# Designing a minibinder against MarR from Variovorax paradoxus

The target is the DNA-binding transcriptional repressor MarR from Variovorax paradoxus.

Target sequence: MEHDEVGNALGISGAEVRVLMALRRAGAPFRMRPTDLVESLVAPSSSMARQLDHLASRGFIKRVASSADGRVSQVALTRAGVAAADRALQHTQAASPVSAALAELSPAELGLLEELLGKLLRTLAKSSSTD

Starting design, an 80-residue minibinder: PSLEQKLARPLLRYVDHPEPGGLEKMLREMVEVLESEGLEEEAEAFKEEFERIAEQSERLAIIFAMLVVLDLAWERAAAQ

Co-folded model of the target and the binder:
Amino acid sequence: MEHDEVGNALGISGAEVRVLMALRRAGAPFRMRPTDLVESLVAPSSSMARQLDHLASRGFIKRVASSADGRVSQVALTRAGVAAADRALQHTQAASPVSAALAELSPAELGLLEELLGKLLRTLAKSSSTD
Amino acid sequence: PSLEQKLARPLLRYVDHPEPGGLEKMLREMVEVLESEGLEEEAEAFKEEFERIAEQSERLAIIFAMLVVLDLAWERAAAQ
């Protein structure tokens, strides 16, 4: 769901967003072999090549030789790909406006809020349910 | 008992007596209540969001769960 929304904004599919996020999670220099991506994402290998070609055409990834003979190729995030992946991560971390608002509260404020909400819930739990 | 009362009980039990594994047990019980009420899509959405928040902060996840229960109670009152 969240990946489809971000994907629409970036002009790519939700599956392609997941590829960018996997590369980002790999840490600098943000590159992986396509076979490692297939395993990490549990993705059909038949679709991976098309997804990588599309992401490259949009400027989000580039192919990188991983050995002197060039037989093993990797894909890496470009600067634009890192920015797109970071945007996607922020979107998936911001679960809802309420969650974002709660994250602005200090630890002390959250503790007080939890206490007050607990009092309300105890009242709900105690209400006459004998009927 | 009301849906919100059924949900509040496992939540308050954990808050009052936190113990290792208790957060996961609380979540499972709340999901089971939602499922037993025919709210399977809501149960899946709640579980997914709760787990995402809990990865960052247990306190925030507890507050989120409390807000969900209160929201359900409010909606039922508004529907009357």

Every structure and every binding outcome described here comes from computation, not from a laboratory measurement.

## Leu11→Ile, Leu12→Phe and Glu49→Leu

Two changes sit on the binder's helix 1 and one on helix 3. Together they are predicted to bind far worse, so the starting design remains the working design. There, Leu11 and Leu12 pack on the target's Leu121, Leu12 also reaches Arg122, and Glu49 only grazes Ser96 and Ser99. The new design has no reliably predicted placement, so its contacts can't be read. One possible reason is that Phe12 is too bulky for its place, but the three changes can't be separated.

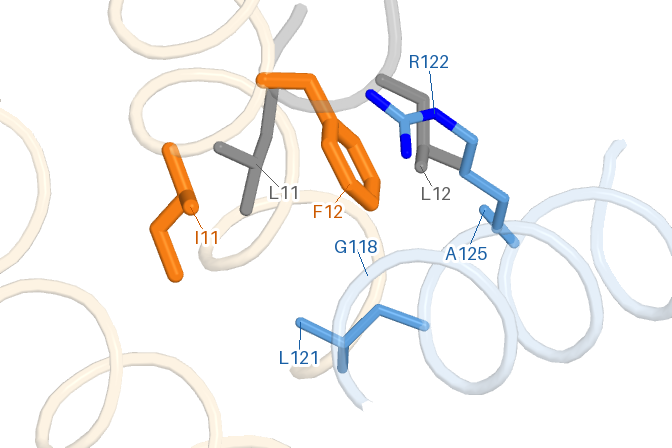
Leu11→Ile and Leu12→Phe, with the old side chains in gray, the new ones in orange and the target's Gly118, Leu121, Arg122 and Ala125 in blue. In every panel, a dashed line is a polar contact in that particular model; the text follows the consensus of the predictions, so the two can differ.

## Glu4→Tyr, Lys6→Arg and Arg52→Leu

Here helix 1 gets an aromatic residue and a swap of one positive charge for another, while helix 3 loses a positive charge. Computed binding hardly moves, and the working design is kept. Tyr4 gains packing on the target's Leu124 and a hydrogen bond to Ser128, where Glu4 had no steady contact. Residue 6 touches nothing steadily before or after, and residue 52 stays at the margin. The binder also shifts, and Gln5 loses its hydrogen bond to Ser127, which may offset what Tyr4 gains.

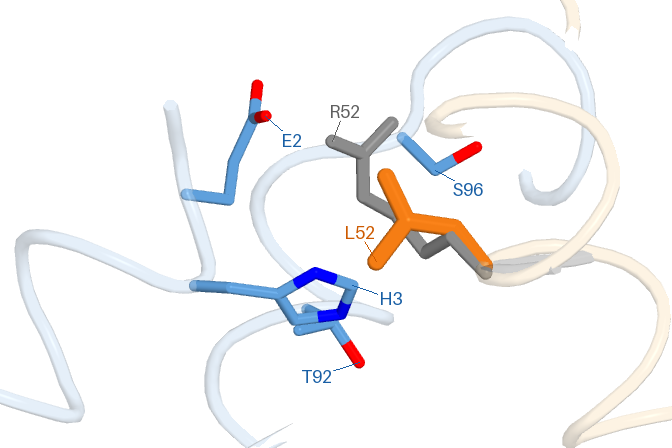
Arg52→Leu, with the old binder laid onto the new pose, near the target's Glu2, His3, Thr92 and Ser96.

## Asp16→Trp, Arg52→Gln and Leu70→Trp

Two tryptophans arrive, one on helix 1 and one on helix 4, along with a neutral residue on helix 3. This design is expected to reduce affinity sharply and is dropped. In the working design, Asp16 forms a salt bridge with the target's Arg122, and Leu70 packs on Leu120 and Leu121. With the changes, the model gives no dependable pose. Trp16 can't keep the charge pairing, which is a likely part of the problem, though the share of each change is unknown.

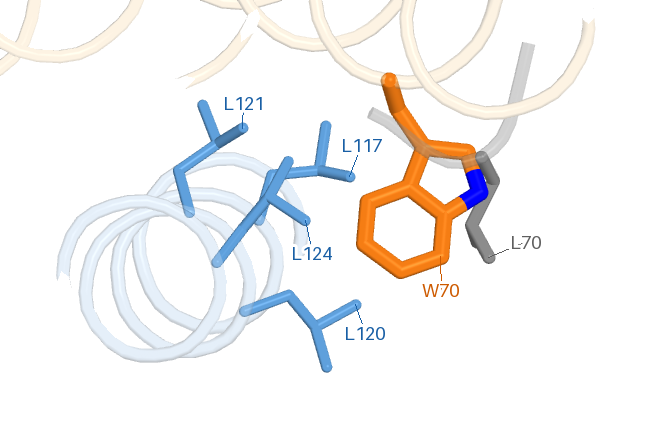
Leu70→Trp, shown with the target's Leu117, Leu120, Leu121 and Leu124.

## Leu12→Phe, Glu49→Val and Ile63→Tyr

Phe12 returns in new company: a small greasy residue on helix 3 and a tyrosine on helix 4. Computed binding goes down by a large margin, and the working design stands. Ile63 normally nestles against the target's Leu102, Leu110, Leu113 and Glu114. Tyrosine is larger and carries a polar hydroxyl, so it may suit that mostly greasy setting poorly. The new complex isn't predicted with confidence, so this remains a guess.

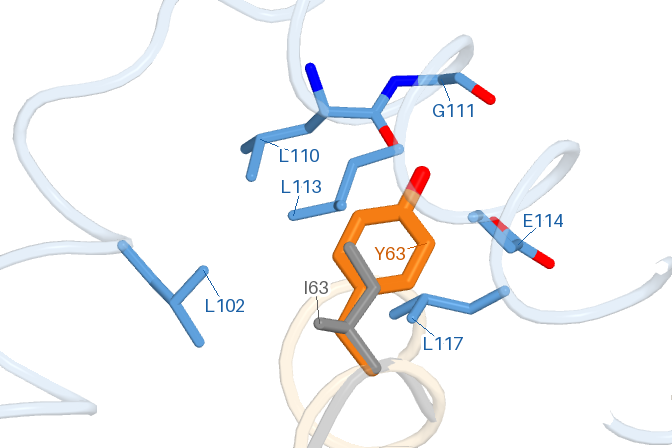
Ile63→Tyr, with the variant laid onto the earlier design's pose, near the target's Leu102, Leu110, Gly111, Leu113, Glu114 and Leu117.

## Leu67→Phe and Ala73→Leu

Both changes enlarge greasy side chains on helix 4. The design is predicted to bind far worse, and it isn't carried forward. Leu67 packs on the target's Leu117, while Ala73 lies at the edge, just brushing Leu124. The extra bulk may be hard to fit, but no trustworthy pose shows which residue is responsible.

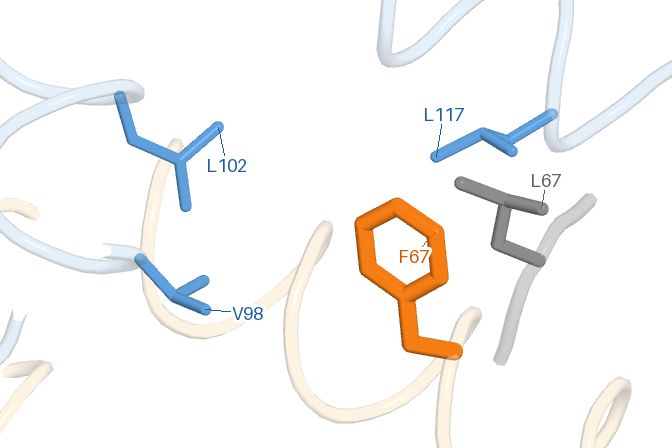
Leu67→Phe, shown with the target's Val98, Leu102 and Leu117.

## Leu12→Ile, Gln56→Tyr and Arg59→Gln

This set reshapes a greasy residue on helix 1, adds an aromatic on helix 3 and removes a positive charge from helix 4. Computed binding is about level, so the working design doesn't change. Ile12 keeps the packing on the target's Leu121 and Arg122. Tyr56 newly packs on Met21. Gln59 gives up the salt bridge with Glu114 and the hydrogen bond to the backbone of Pro107, but still packs on Leu110 and hydrogen-bonds to Glu114. The new packing may roughly pay for the lost charge pairing.

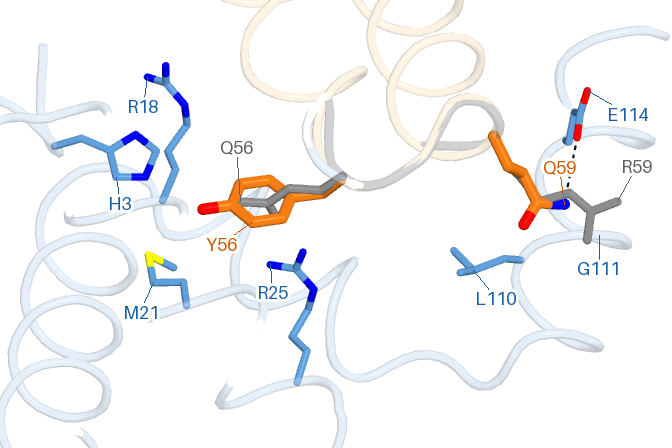
Gln56→Tyr and Arg59→Gln, with the old binder laid onto the new pose, near the target's His3, Arg18, Met21, Arg25, Leu110, Gly111 and Glu114.

## Leu11→Trp, Leu12→Thr and Arg52→Glu

Helix 1 receives a much larger residue beside a smaller, more polar one, and helix 3 switches from positive to negative. The result is expected to reduce affinity greatly, and the working design is retained. Both leucines pack on the target's Leu121 beforehand; afterwards there is no confident complex to inspect. Threonine offers less greasy surface than leucine, which may weaken this patch, but Trp11 and Glu52 are equally open to blame.

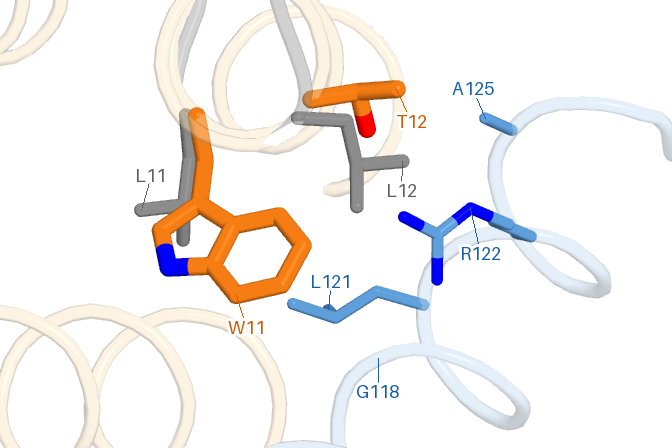
Leu11→Trp and Leu12→Thr, with the variant laid onto the earlier design's pose, near the target's Gly118, Leu121, Arg122 and Ala125.

## Glu24→Lys and Arg52→Leu

One change reverses a charge on helix 2; the other puts leucine on helix 3. This pair is predicted to bind better and becomes the new working design. Glu24 had no steady contact, whereas Lys24 hydrogen-bonds to the backbone of the target's Val38 and packs on Val42. Leu52 now packs on Glu2 and Thr92, which Arg52 merely grazed. The added contacts probably help, though the pair was changed together.

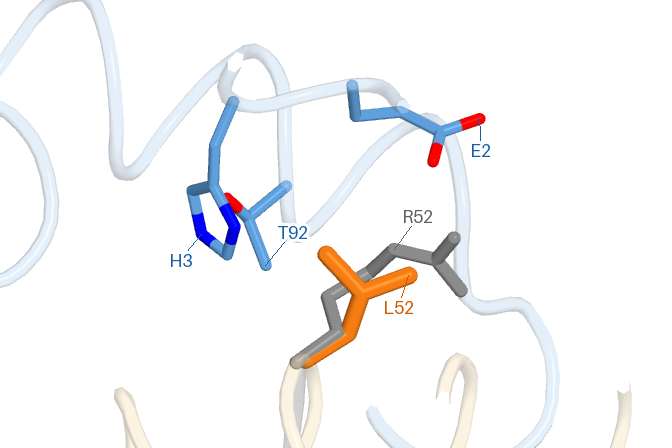
Arg52→Leu, with the old binder laid onto the new pose, near the target's Glu2, His3 and Thr92.

## Lys24→Glu and Glu51→Gln

Residue 24 goes back to its original negative charge, and a neighboring helix 3 residue becomes neutral. Computed binding is nearly unchanged, and the working design keeps Lys24 and Glu51. Glu24 loses the contacts to the target's Val38 and Val42 and packs on Ser40 instead. Gln51 gains hydrogen bonds to Arg18 and to the backbone of Leu41. Those new polar contacts may make up for the lost lysine.

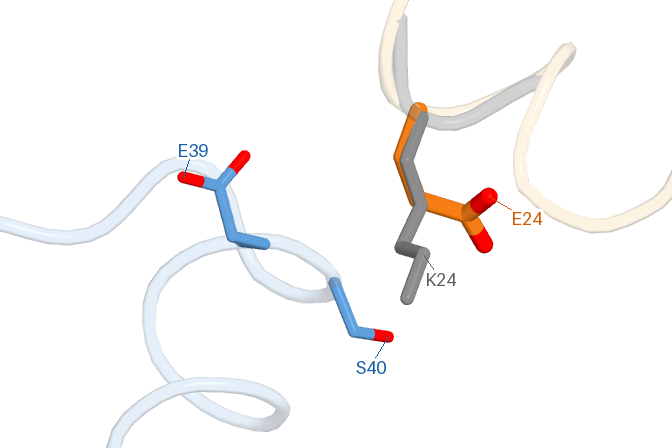
Lys24→Glu, with the old binder laid onto the new pose, near the target's Glu39 and Ser40.

## Ala54→Asn and Ile62→Ser

Two greasy residues, on helices 3 and 4, give way to polar ones. The design is predicted to bind worse and is set aside. Even so, Asn54 packs on the target's Val42 and its backbone hydrogen-bonds to Arg25, while Ser62 trades packing on Glu114 for a hydrogen bond to it. Elsewhere, Met66 loses its packing on Gly118. The listed contacts don't clearly explain the decline.

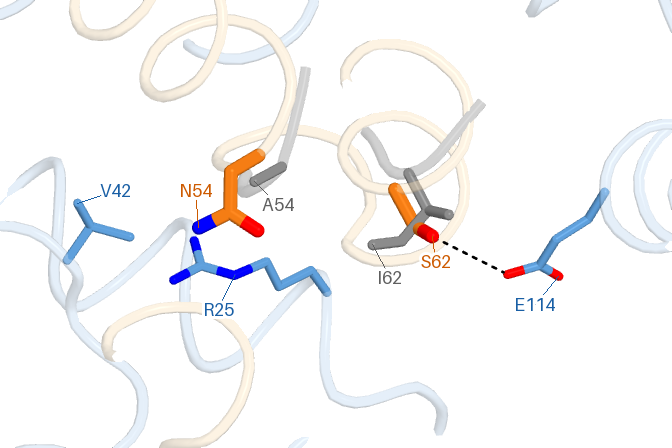
Ala54→Asn and Ile62→Ser, shown with the target's Arg25, Val42 and Glu114.

## Glu4→Pro, Glu49→Trp and Val69→Pro

Prolines enter helices 1 and 4, and a large aromatic enters helix 3. Computed binding goes down, leaving the working design in place. Trp49 packs on the target's Glu2, Thr92, Ala95 and Ser96, replacing a single hydrogen bond to Ser96. Pro4 and Pro69 keep their packing on Leu124 and Leu121. Proline tends to disturb helices, a plausible cost that contact lists wouldn't show.

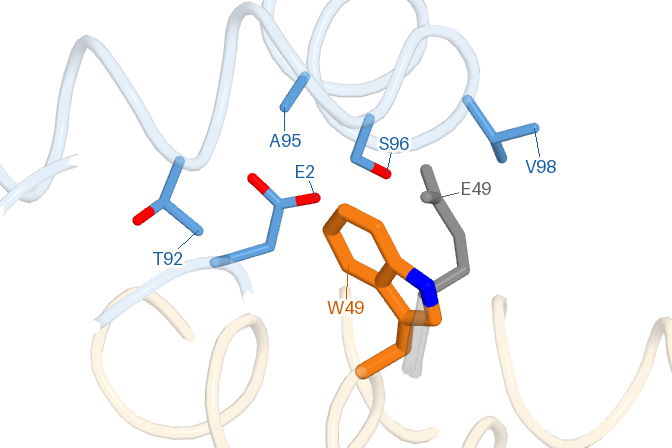
Glu49→Trp, shown with the target's Glu2, Thr92, Ala95, Ser96 and Val98.

## Glu4→Tyr, Glu55→Asp and Ile62→Thr

Tyr4 reappears, helix 3 has an acid shortened, and helix 4 exchanges isoleucine for threonine. The combination is expected to enhance affinity and becomes the working design. Tyr4 keeps the packing on the target's Leu124 and adds a hydrogen bond to Ser128. Asp55 still packs on Arg18, and gains a hydrogen bond to His3 and packing on Met21. Thr62 only skims Glu114. The extra polar contacts from residues 4 and 55 may outweigh that loss.

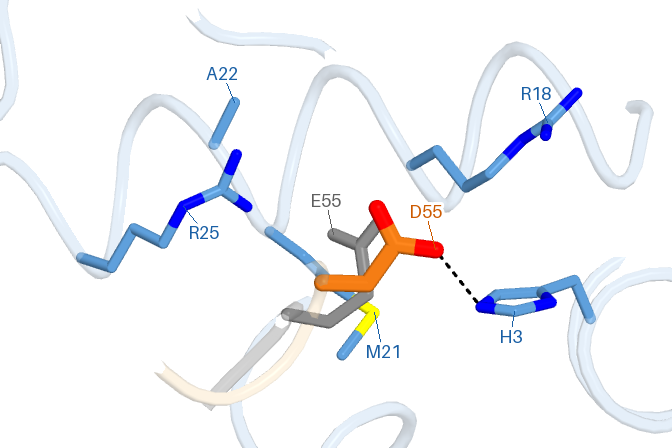
Glu55→Asp, shown with the target's His3, Arg18, Met21, Ala22 and Arg25.

## Leu60→Ala, Leu67→Phe and Val69→Thr

All three changes fall on helix 4: one side chain shrinks, one grows, and one becomes more polar. Computed binding goes up, and the design is carried forward. Ala60 still packs on the target's Leu102 but gives up Leu110. Phe67 keeps Leu117, and Thr69 keeps Leu121. Nearby, Ile53 gains packing on Ser99. The smaller Ala60 may leave room for Phe67, though no design tests that alone.

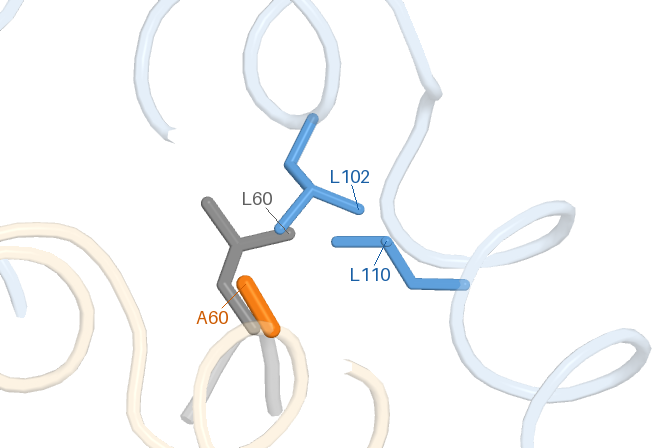
Leu60→Ala, shown with the target's Leu102 and Leu110.

## Arg59→Phe and Ala60→Leu

An aromatic replaces a positive charge on helix 4, and residue 60 regains its original leucine. The design is predicted to bind far worse, so the working design holds. Phe59 still packs on the target's Leu110, Gly111 and Glu114 but can't form the salt bridge with Glu114. Leu60 recovers its contact with Leu110. The lost charge pairing may contribute, yet the contacts alone don't account for so large a drop.

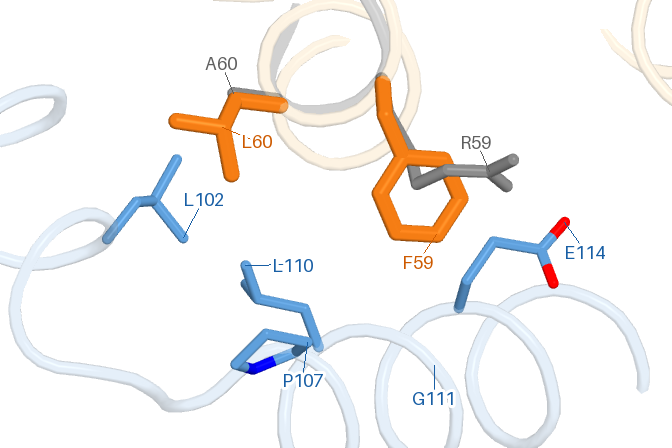
Arg59→Phe and Ala60→Leu, shown with the target's Leu102, Pro107, Leu110, Gly111 and Glu114.

## Ser2→Lys, Gln5→Met and Lys24→Arg

The leading loop gains a positive charge, helix 1 loses a polar side chain, and helix 2 swaps lysine for arginine. The outcome is a predicted loss of affinity, and none of the changes is kept. Met5 packs on the target's Ala125 and Ser128 but loses the hydrogen bond to the backbone of Ser128. Arg24 loses the one to the backbone of Val38 and lies near Arg18, whose like charge may be unfavorable. Lys2 has only a marginal contact, with Asp131.

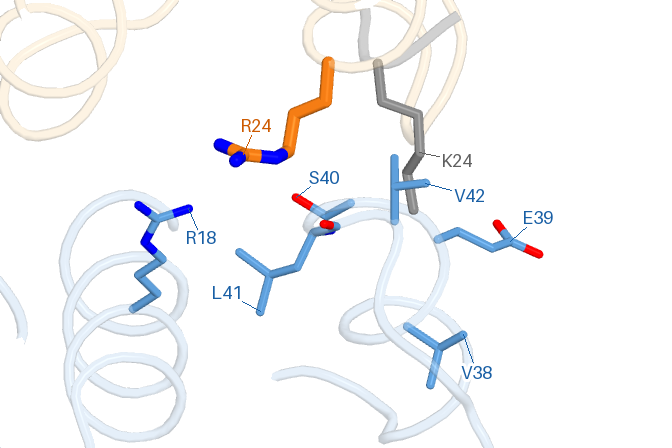
Lys24→Arg, shown with the target's Arg18, Val38, Glu39, Ser40, Leu41 and Val42.

## Gln56→Ser, Glu58→Tyr and Leu70→Ser

Helix 3 gets a shorter polar residue, while helix 4 loses a negative charge and a greasy side chain. This design is predicted to bind worse, and the working design is unchanged. Ser56 no longer makes the hydrogen bonds to the target's Gln93 and the backbone of Ser99. Tyr58 replaces a salt bridge with Arg25 by a hydrogen bond and packing. Ser70 loses steady contact with Leu120 and Leu121, as might be expected of a small polar residue in a greasy patch.

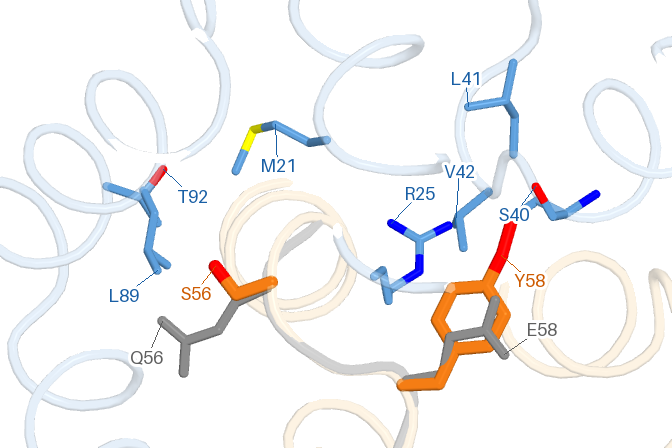
Gln56→Ser and Glu58→Tyr, shown with the target's Met21, Arg25, Ser40, Leu41, Val42, Leu89 and Thr92.

## Glu51→Arg, Asp55→Pro and Glu58→Lys

Three acids disappear, two of them replaced by positive charges and one by proline. Computed binding falls steeply, and the design is rejected. Pro55 still packs on the target's Arg18 and Met21 but loses the salt bridge with Arg18 and the hydrogen bonds to His3 and Arg25. Lys58 exchanges the salt bridge with Arg25 for one with Glu39. Arg51 only brushes His3, Arg18 and Val42. Placing positive charge near the target's arginines is a likely handicap.

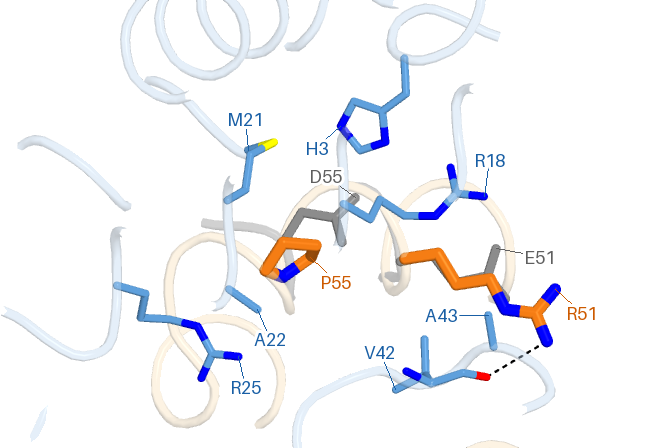
Glu51→Arg and Asp55→Pro, shown with the target's His3, Arg18, Met21, Ala22, Arg25, Val42 and Ala43.

## The best design

The best design overall is the one that introduced Ala60, Phe67 and Thr69, on top of Tyr4, Lys24, Leu52, Asp55 and Thr62. It is predicted to bind far better than the starting design.

Final design: PSLYQKLARPLLRYVDHPEPGGLKKMLREMVEVLESEGLEEEAEAFKEEFELIADQSERAATIFAMFVTLDLAWERAAAQ

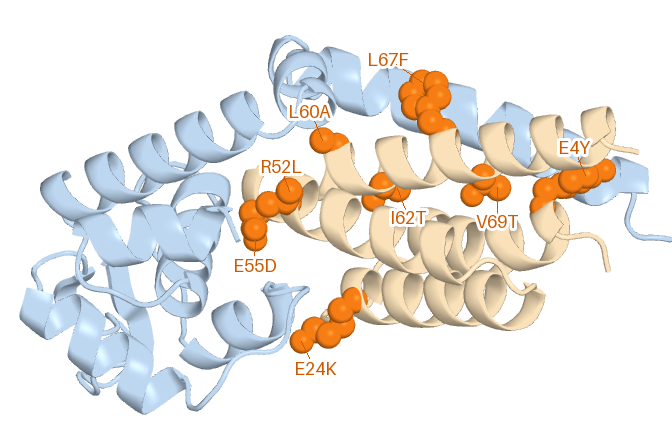
The whole final complex, with the target in pale blue, the binder in pale orange and the side chains that differ from the start as orange spheres.

## What this target wants from a binder

The predictions favor a greasy core with charges matched around it. On helix 1, Leu12 packs on the target's Leu121 and Arg122. Isoleucine appears tolerable there, while both designs with phenylalanine and the one with threonine fare far worse, always alongside other changes. On helix 4, Ile63, Met66 and Leu70 cover the greasy stretch from Leu110 to Leu121. Leu70 is best left greasy and moderate in size, since neither tryptophan nor serine appears in a successful design.

Size depends on context. Phe67 appears in a design predicted to be far worse and again in the best one, where Ala60 sits nearby. Leu52 suits the area around Glu2 and Thr92.

Around that core, the target's arginines favor acids: Asp16 for Arg122, Asp55 for Arg18 and Glu58 for Arg25. Arg59 answers Glu114; glutamine may serve there, but phenylalanine comes with a large predicted loss. Gln5 and Gln56 provide useful hydrogen bonds. Lys24 looks helpful rather than essential, because a design returning it to glutamate holds level.

The changes to avoid are proline within the helices, positive charge facing Arg18 and Arg25, and bulky aromatics placed without room. Since every design combined several changes, these are leanings, not verdicts on single residues.